Our starting design is a helical minibinder of 82 residues that lays its first two helices against the helices of its target, the UPF0342 protein SAMN06264849_10187 from Melghirimyces.

Here is the target: MSEENVYDKAHELARTIRSSEEWKALAKTWEDVDKNPEHRRYIEQFRELSMELQALQMQGKDPSQEKGEEWNRLLQKIQSDSTLSKYLESERRFGQLMADINRIVSGPVEELYKNSRGK

And here is the starting binder: SEEEEEREEAEEAMRRLSDEMLAFLRRIRREAAEPSPESNILIMLLMQNFKQLMKILRELVKDGEYDEAMEIIEFASEILSQ

Folding the sequences together gives this model.
Amino acid sequence: MSEENVYDKAHELARTIRSSEEWKALAKTWEDVDKNPEHRRYIEQFRELSMELQALQMQGKDPSQEKGEEWNRLLQKIQSDSTLSKYLESERRFGQLMADINRIVSGPVEELYKNSRGK
Amino acid sequence: SEEEEEREEAEEAMRRLSDEMLAFLRRIRREAAEPSPESNILIMLLMQNFKQLMKILRELVKDGEYDEAMEIIEFASEILSQ
Repeated sequence: MSEENVYDKAHELARTIRSSEEWKALAKTWEDVDKNPEHRRYIEQFRELSMELQALQMQGKDPSQEKGEEWNRLLQKIQSDSTLSKYLESERRFGQLMADINRIVSGPVEELYKNSRGK
Repeated sequence: SEEEEEREEAEEAMRRLSDEMLAFLRRIRREAAEPSPESNILIMLLMQNFKQLMKILRELVKDGEYDEAMEIIEFASEILSQ
């Protein structure tokens, strides 16, 4: 009989994530990106611009016109290249998986917070 | 007003925190040396968590809980600077 242990279940979840179709798609599509230095550069550009734009959004700021145009050009390149678009879609799918997991795991924490404030 | 000053201080601290968050993500990318799915996913997941933290802070400021917001900001800022 396996015993219920929160840490054992967390490790089981981690193993299941690594064997998921979302993880496998991420690994496979990255293989295709990694074969071409130009594809790697576009992914690096996407990551940096995405980080910058999200940081501005968190500050309540709009991007400059120049930065917005740079973002739009990058998106057009990504949409026209199936290797890039497949990888970034796999990132989105994996991100959704993790968001779903977080929502499930956070339920008990939210209950504790509500009870603490309701005392 | 005193409340307006507290609100403005918290909002400025939040803006500084978001700058620190960006700097932290850039450091992770530099330390990775080259792009990889592991580092890309780590950055994406950290950004999700940062956005949720900022949402919580905005709600605290909206509710007038400025001291609590500032304590959380200072704690997060210390962690990010390491």

All structures and binding changes here are computational predictions, not experimental observations.

The binder surrounds the target's Met51 and Met58 with mostly nonpolar side chains, and pairs arginines with the target's Glu48 and Glu52. Each trial mutates the best design so far, which we call the template. Mutated residues always belong to the binder, and the partners they touch belong to the target.

Trial 1 combines Leu25Met and Lys51Gln. Leu25 rests on Met51, while Lys51 hydrogen-bonds to Gln54 and lies against Met58. Predicted binding is stronger, and both mutations enter the template. Met25 stays on Met51, Gln51 only grazes its partners, and the binder's Met47 gains contact with Ser50 and a backbone hydrogen bond to Gln54. A flexible methionine may let the helices settle better, though either mutation could be responsible.

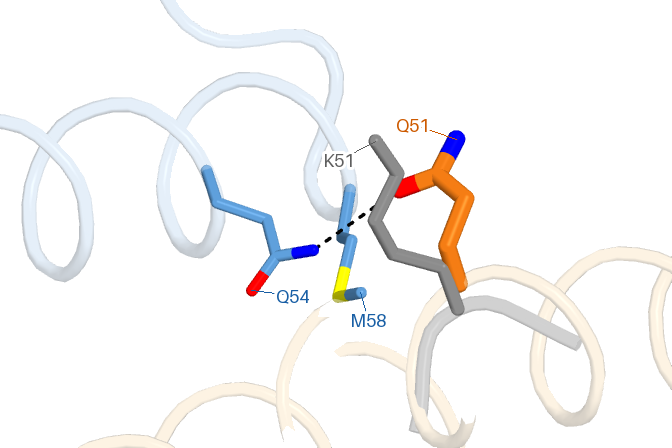
Lys51Gln, with the old side chain in gray, the new one in orange, and the target's Gln54 and Met58 in blue. Each close-up shows one of several predicted models, with close polar atoms joined by dashes; the text goes by what most predictions agree on, which may be fewer bonds.

Trial 2 makes Asn40His and Gln51Tyr. Asn40 hydrogen-bonds to Tyr87, and Gln51 brushes Gln54 and Met58. The result is a large predicted loss. His40 leans on Arg47 and Glu91 instead of bonding to Tyr87, and Tyr51 scarcely reaches Met58. Neighboring contacts disappear too, suggesting that one or both rings disturb the fit.

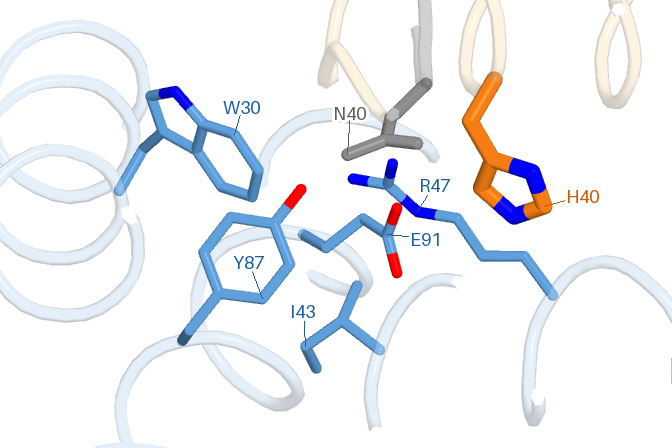
Asn40His with the target's Arg47, Tyr87 and Glu91.

In trial 3 we have Leu22Ile and Met47Asn. Leu22 sits against Met51, Glu52 and Ala55, and Met47 covers Ser50, Met51 and Gln54. This design is predicted to bind much more weakly. Ile22 touches Ala55 and Met58, while Asn47 retains only Gln54. Both positions let go of the target's Met51, probably sacrificing hydrophobic burial.

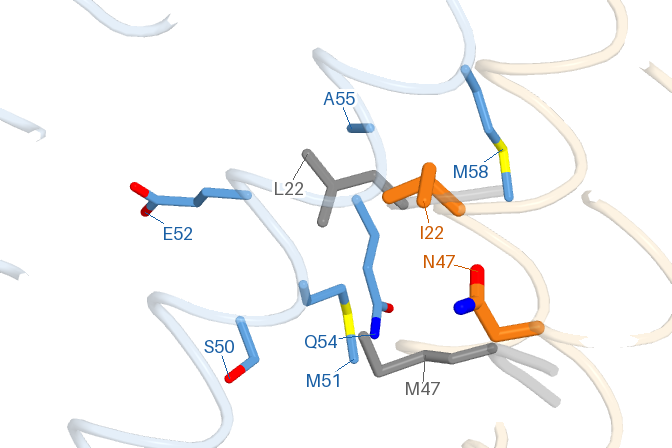
Leu22Ile and Met47Asn with the target's Met51, Gln54, Ala55 and Met58.

Trial 4 takes Leu22Ile alone, replacing the same leucine on Met51, Glu52 and Ala55. Predicted binding is much weaker, so this mutation suffices for a large loss. Ile22 again trades Met51 and Glu52 for Met58, and the binder's Ile43 leaves Arg47 and Met51. Isoleucine is as big as leucine but branches nearer the backbone, so shape seems to matter here.

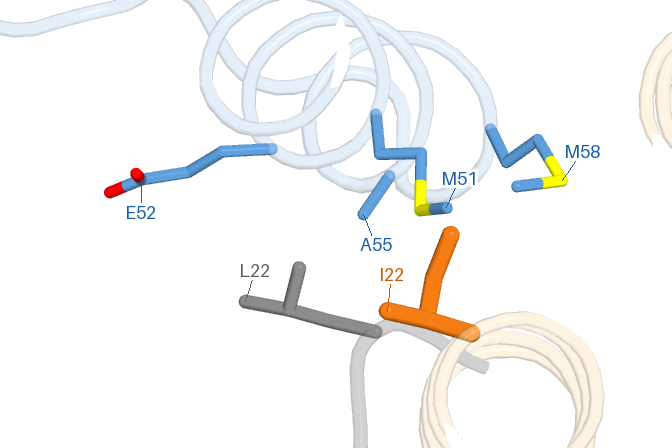
Leu22Ile with the target's Met51, Glu52, Ala55 and Met58.

Trial 5 is Met54His, at a position resting on Met58. The calculation favors it, and His54 joins the template. The histidine keeps that contact, and the binder's Gln51 gains a hydrogen bond to Gln57. Perhaps a ring that can pack yet tolerates water suits this partly polar neighborhood.

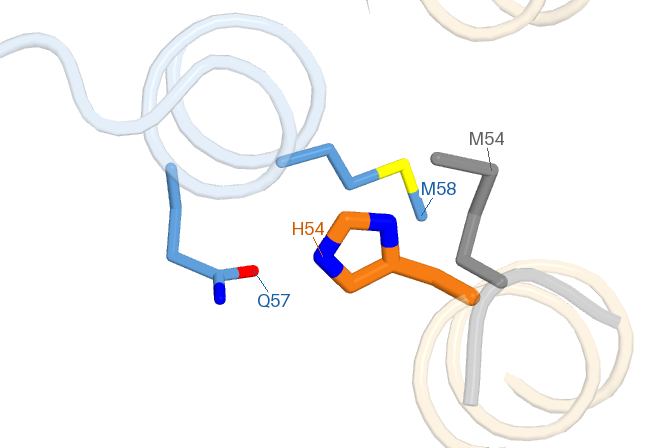
Met54His with the target's Gln57 and Met58.

Trial 6 pairs Ile43Ala with Phe50Asn. Ile43 lies against Arg47 and Met51, while Phe50 skims Gln54 and Met58. The pair is predicted to bind more weakly. Asn50 engages both its partners and hydrogen-bonds to Gln54, but Ala43 falls short of Met51, and the binder's Met21 loses Met58. New polar contacts apparently do not repay the lost nonpolar packing.

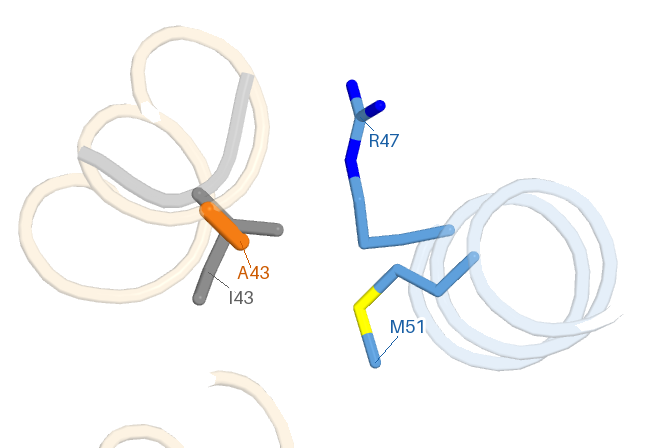
Ile43Ala with the target's Arg47 and Met51.

Trial 7 brings Ser18Val and Met25Ala. Ser18 touches Met58 and hydrogen-bonds to Gln59, and Met25 rests on Met51. We get a predicted loss. Val18 contacts Ala55, Met58 and Gln59 but has no hydroxyl to offer, and Ala25 hardly reaches Met51. Uncovering that methionine is a plausible cause, although the two mutations cannot be separated.

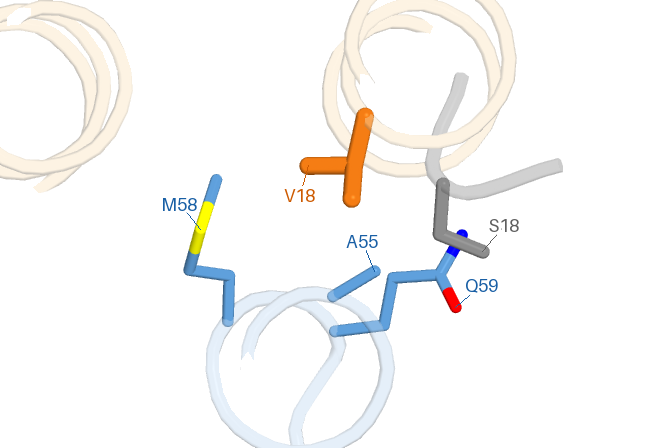
Ser18Val with the target's Ala55, Met58 and Gln59.

In trial 8, Met25Ser replaces the same methionine on Met51, and Pro35Gly replaces a loop proline on Trp30. The calculation strongly disfavors the combination. Both new residues make only faint contact, and the binder's Ser18 loses its hydrogen bond to Gln59. Serine is probably too small and polar to cover Met51, and glycine may also loosen the loop.

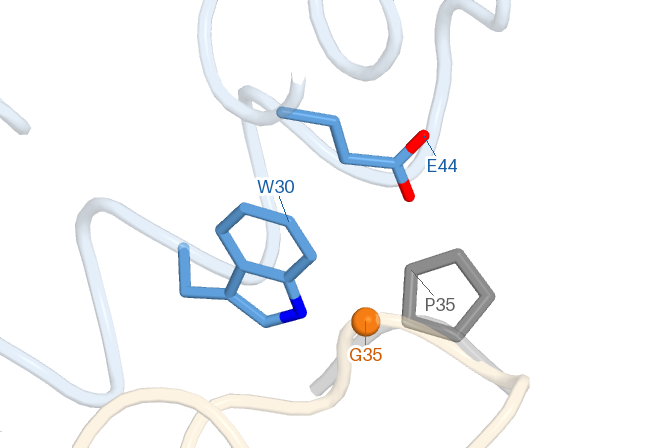
Pro35Gly with the target's Trp30 and Glu44.

Trial 9 makes Leu45Ala and Phe50Leu. Leu45 presses against Met98, while Phe50 has only glancing contact with Gln54 and Met58. Predicted binding is far weaker. Ala45 has no lasting partner, and Leu50 just brushes Met58. Losing the hydrophobic contact with Met98 is the simplest explanation, but the phenylalanine might also support the binder's own fold.

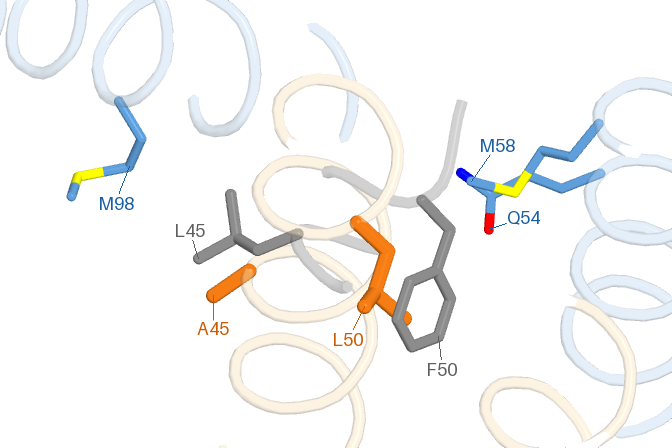
Phe50Leu and Leu45Ala with the target's Gln54, Met58 and Met98.

Trial 10 changes charges with Asp19Lys and Arg29Ile. Asp19 hydrogen-bonds to Gln59. Arg29 forms salt bridges with Glu44 and Glu48 and lies along Arg47 and Met51. Predicted binding is about the same, so the template stands. Lys19 rests on Gln59, and Ile29 keeps only Met51. Salt bridges compete with water and often yield little net energy, which may explain why these seem dispensable.

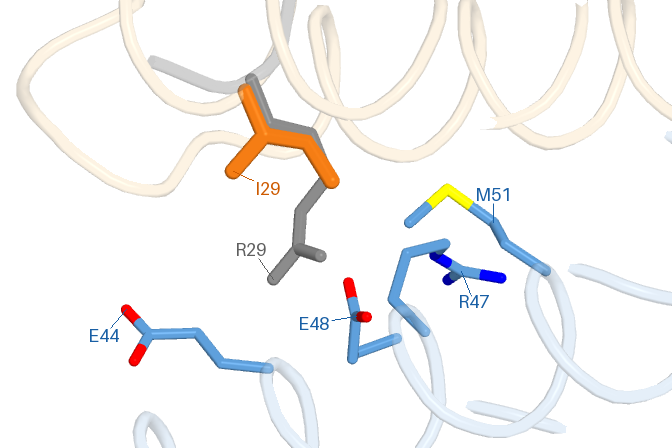
Arg29Ile with the target's Glu44, Arg47, Glu48 and Met51.

Trial 11 introduces Met44Arg and Gln51Phe. Met44 lies over Glu91 and Gly95, and Gln51 now hydrogen-bonds to Gln54 and Gln57. The calculation is essentially indifferent, and neither mutation is kept. Arg44 forms a salt bridge with Glu91 but approaches the positive Arg47, while Phe51 gives up both hydrogen bonds. Gains and losses may cancel, or each may be small.

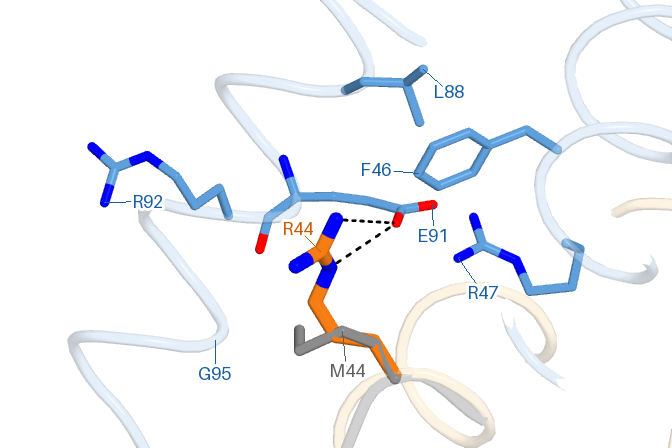
Met44Arg with the target's Arg47, Glu91, Arg92 and Gly95.

Trial 12 combines Met21Phe and Met44Ala. Met21 touches Met58, and Met44 spans Glu91 and Gly95. This design is disfavored by the calculation. Phe21 leaves Met58 and merely grazes Gln54, while Ala44 makes little contact. The rigid ring may fit poorly, the alanine may be too short, or both.

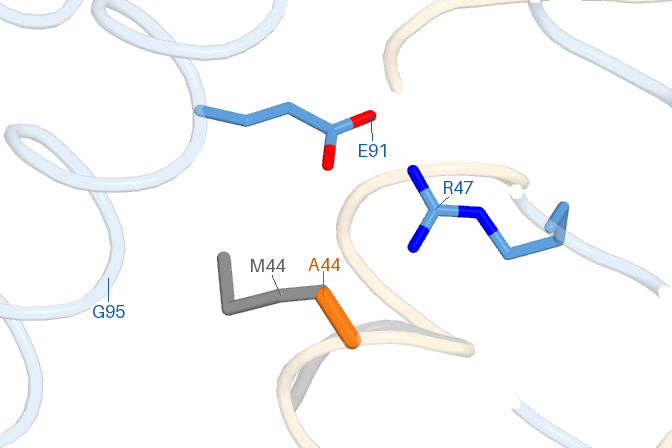
Met44Ala with the target's Arg47, Glu91 and Gly95.

Trial 13 is Arg15Tyr, replacing an arginine that leans on Gln59. Predicted binding hardly changes, and the template stays. Tyr15 keeps the contact and adds a backbone hydrogen bond to Gln59, so the positive charge appears unnecessary here.

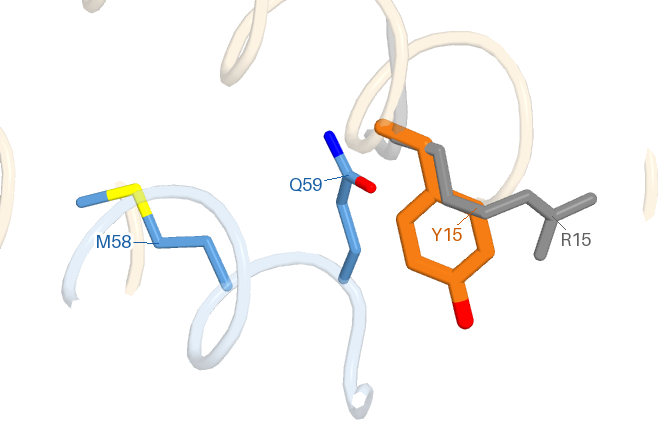
Arg15Tyr with the target's Met58 and Gln59.

In trial 14 we have Ser18His and Met47Tyr. Ser18 meets Met58 and Gln59, and Met47 fits against Ser50, Met51 and Gln54. The predicted loss is large. The calculation cannot place this binder reliably, so there are no new contacts to interpret. Crowding by the larger rings is a reasonable guess, but only a guess.

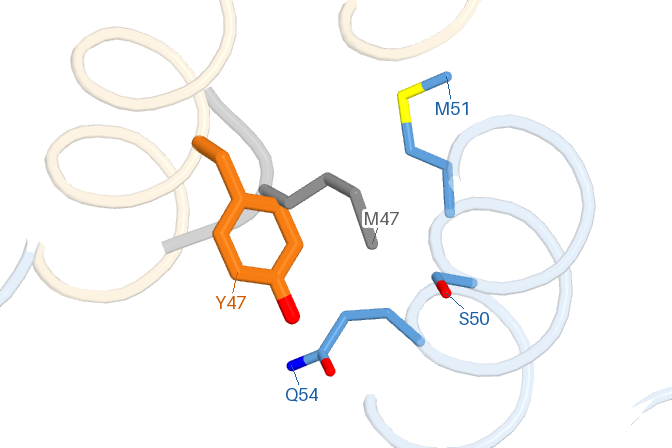
Met47Tyr with the target's Ser50, Met51 and Gln54.

Trial 15 makes Pro35Asp and His54Phe, where the proline rests on Trp30 and the histidine on Met58. The variant is predicted to bind more weakly. Asp35 only skims Trp30 and Arg40. Phe54 stays on Met58, but the binder's Gln51 loses both hydrogen bonds. A carboxylate is probably a poorer partner for tryptophan than proline is, though the change at position 54 may contribute.

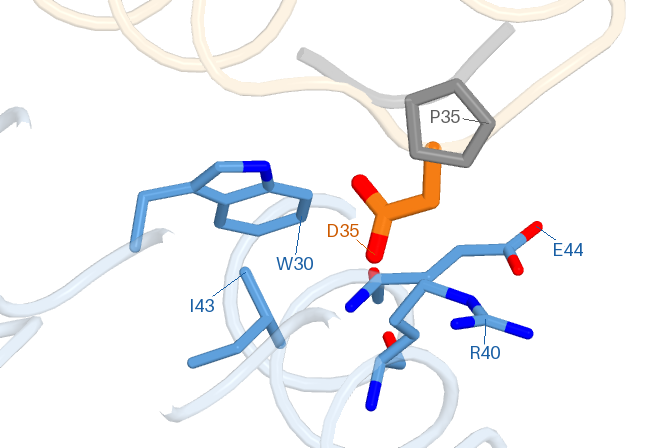
Pro35Asp with the target's Trp30, Arg40, Ile43 and Glu44.

Trial 16 combines Arg15Asn and Pro37Leu. Arg15 touches Gln59, and Pro37, early in the second helix, touches Trp30. This design is predicted to bind more tightly and becomes the template. Asn15 stays on Gln59, while Leu37 reaches Leu26, Ala27, Trp30 and Tyr87. The binder's Pro35 leaves Trp30, and its Asn40 loses the bond to Tyr87. Fuller coverage of this hydrophobic patch likely outweighs those losses, although Pro37Leu is never tested alone.

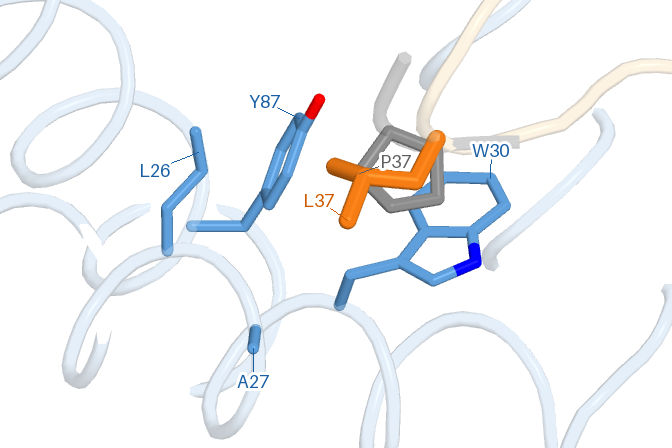
Pro37Leu with the target's Leu26, Ala27, Trp30 and Tyr87.

That template is the best design overall. It carries Arg15Asn, Leu25Met, Pro37Leu, Lys51Gln and Met54His, and is predicted to bind much more tightly than the starting design, with a confidently modelled interface.

Here is its sequence: SEEEEEREEAEEAMNRLSDEMLAFMRRIRREAAEPSLESNILIMLLMQNFQQLHKILRELVKDGEYDEAMEIIEFASEILSQ

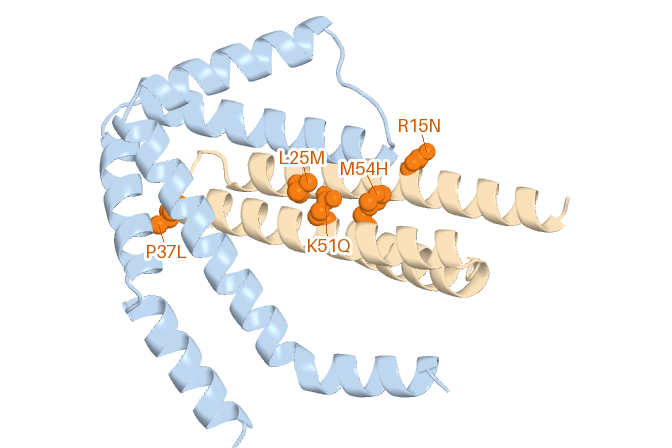
The final complex, with the target in pale blue, the binder in pale orange, and side chains that differ from the start as orange spheres.

So what does this target want? The predictions favor, above all, a close nonpolar fit around its Met51, supplied by the binder's Leu22, Met25, Ile43 and Met47. The evidence is cleanest at position 22, where even isoleucine brings a large predicted loss. Paired mutations also point toward Leu37 in the patch around Trp30, Leu45 on Met98, Met21 on Met58, a long side chain at 44, and proline in the loop at 35.

Near the target's Met58 and the glutamines beside it, the favored binder has a small serine at 18, glutamine at 51 and histidine at 54, with only the histidine tested alone. Binder positions 15, 19 and 29 look more forgiving. What the predictions advise against is shortening the side chains that cover the target's methionines, placing bulky rings at 18 and 47 together, and giving up hydrophobic packing for extra hydrogen bonds.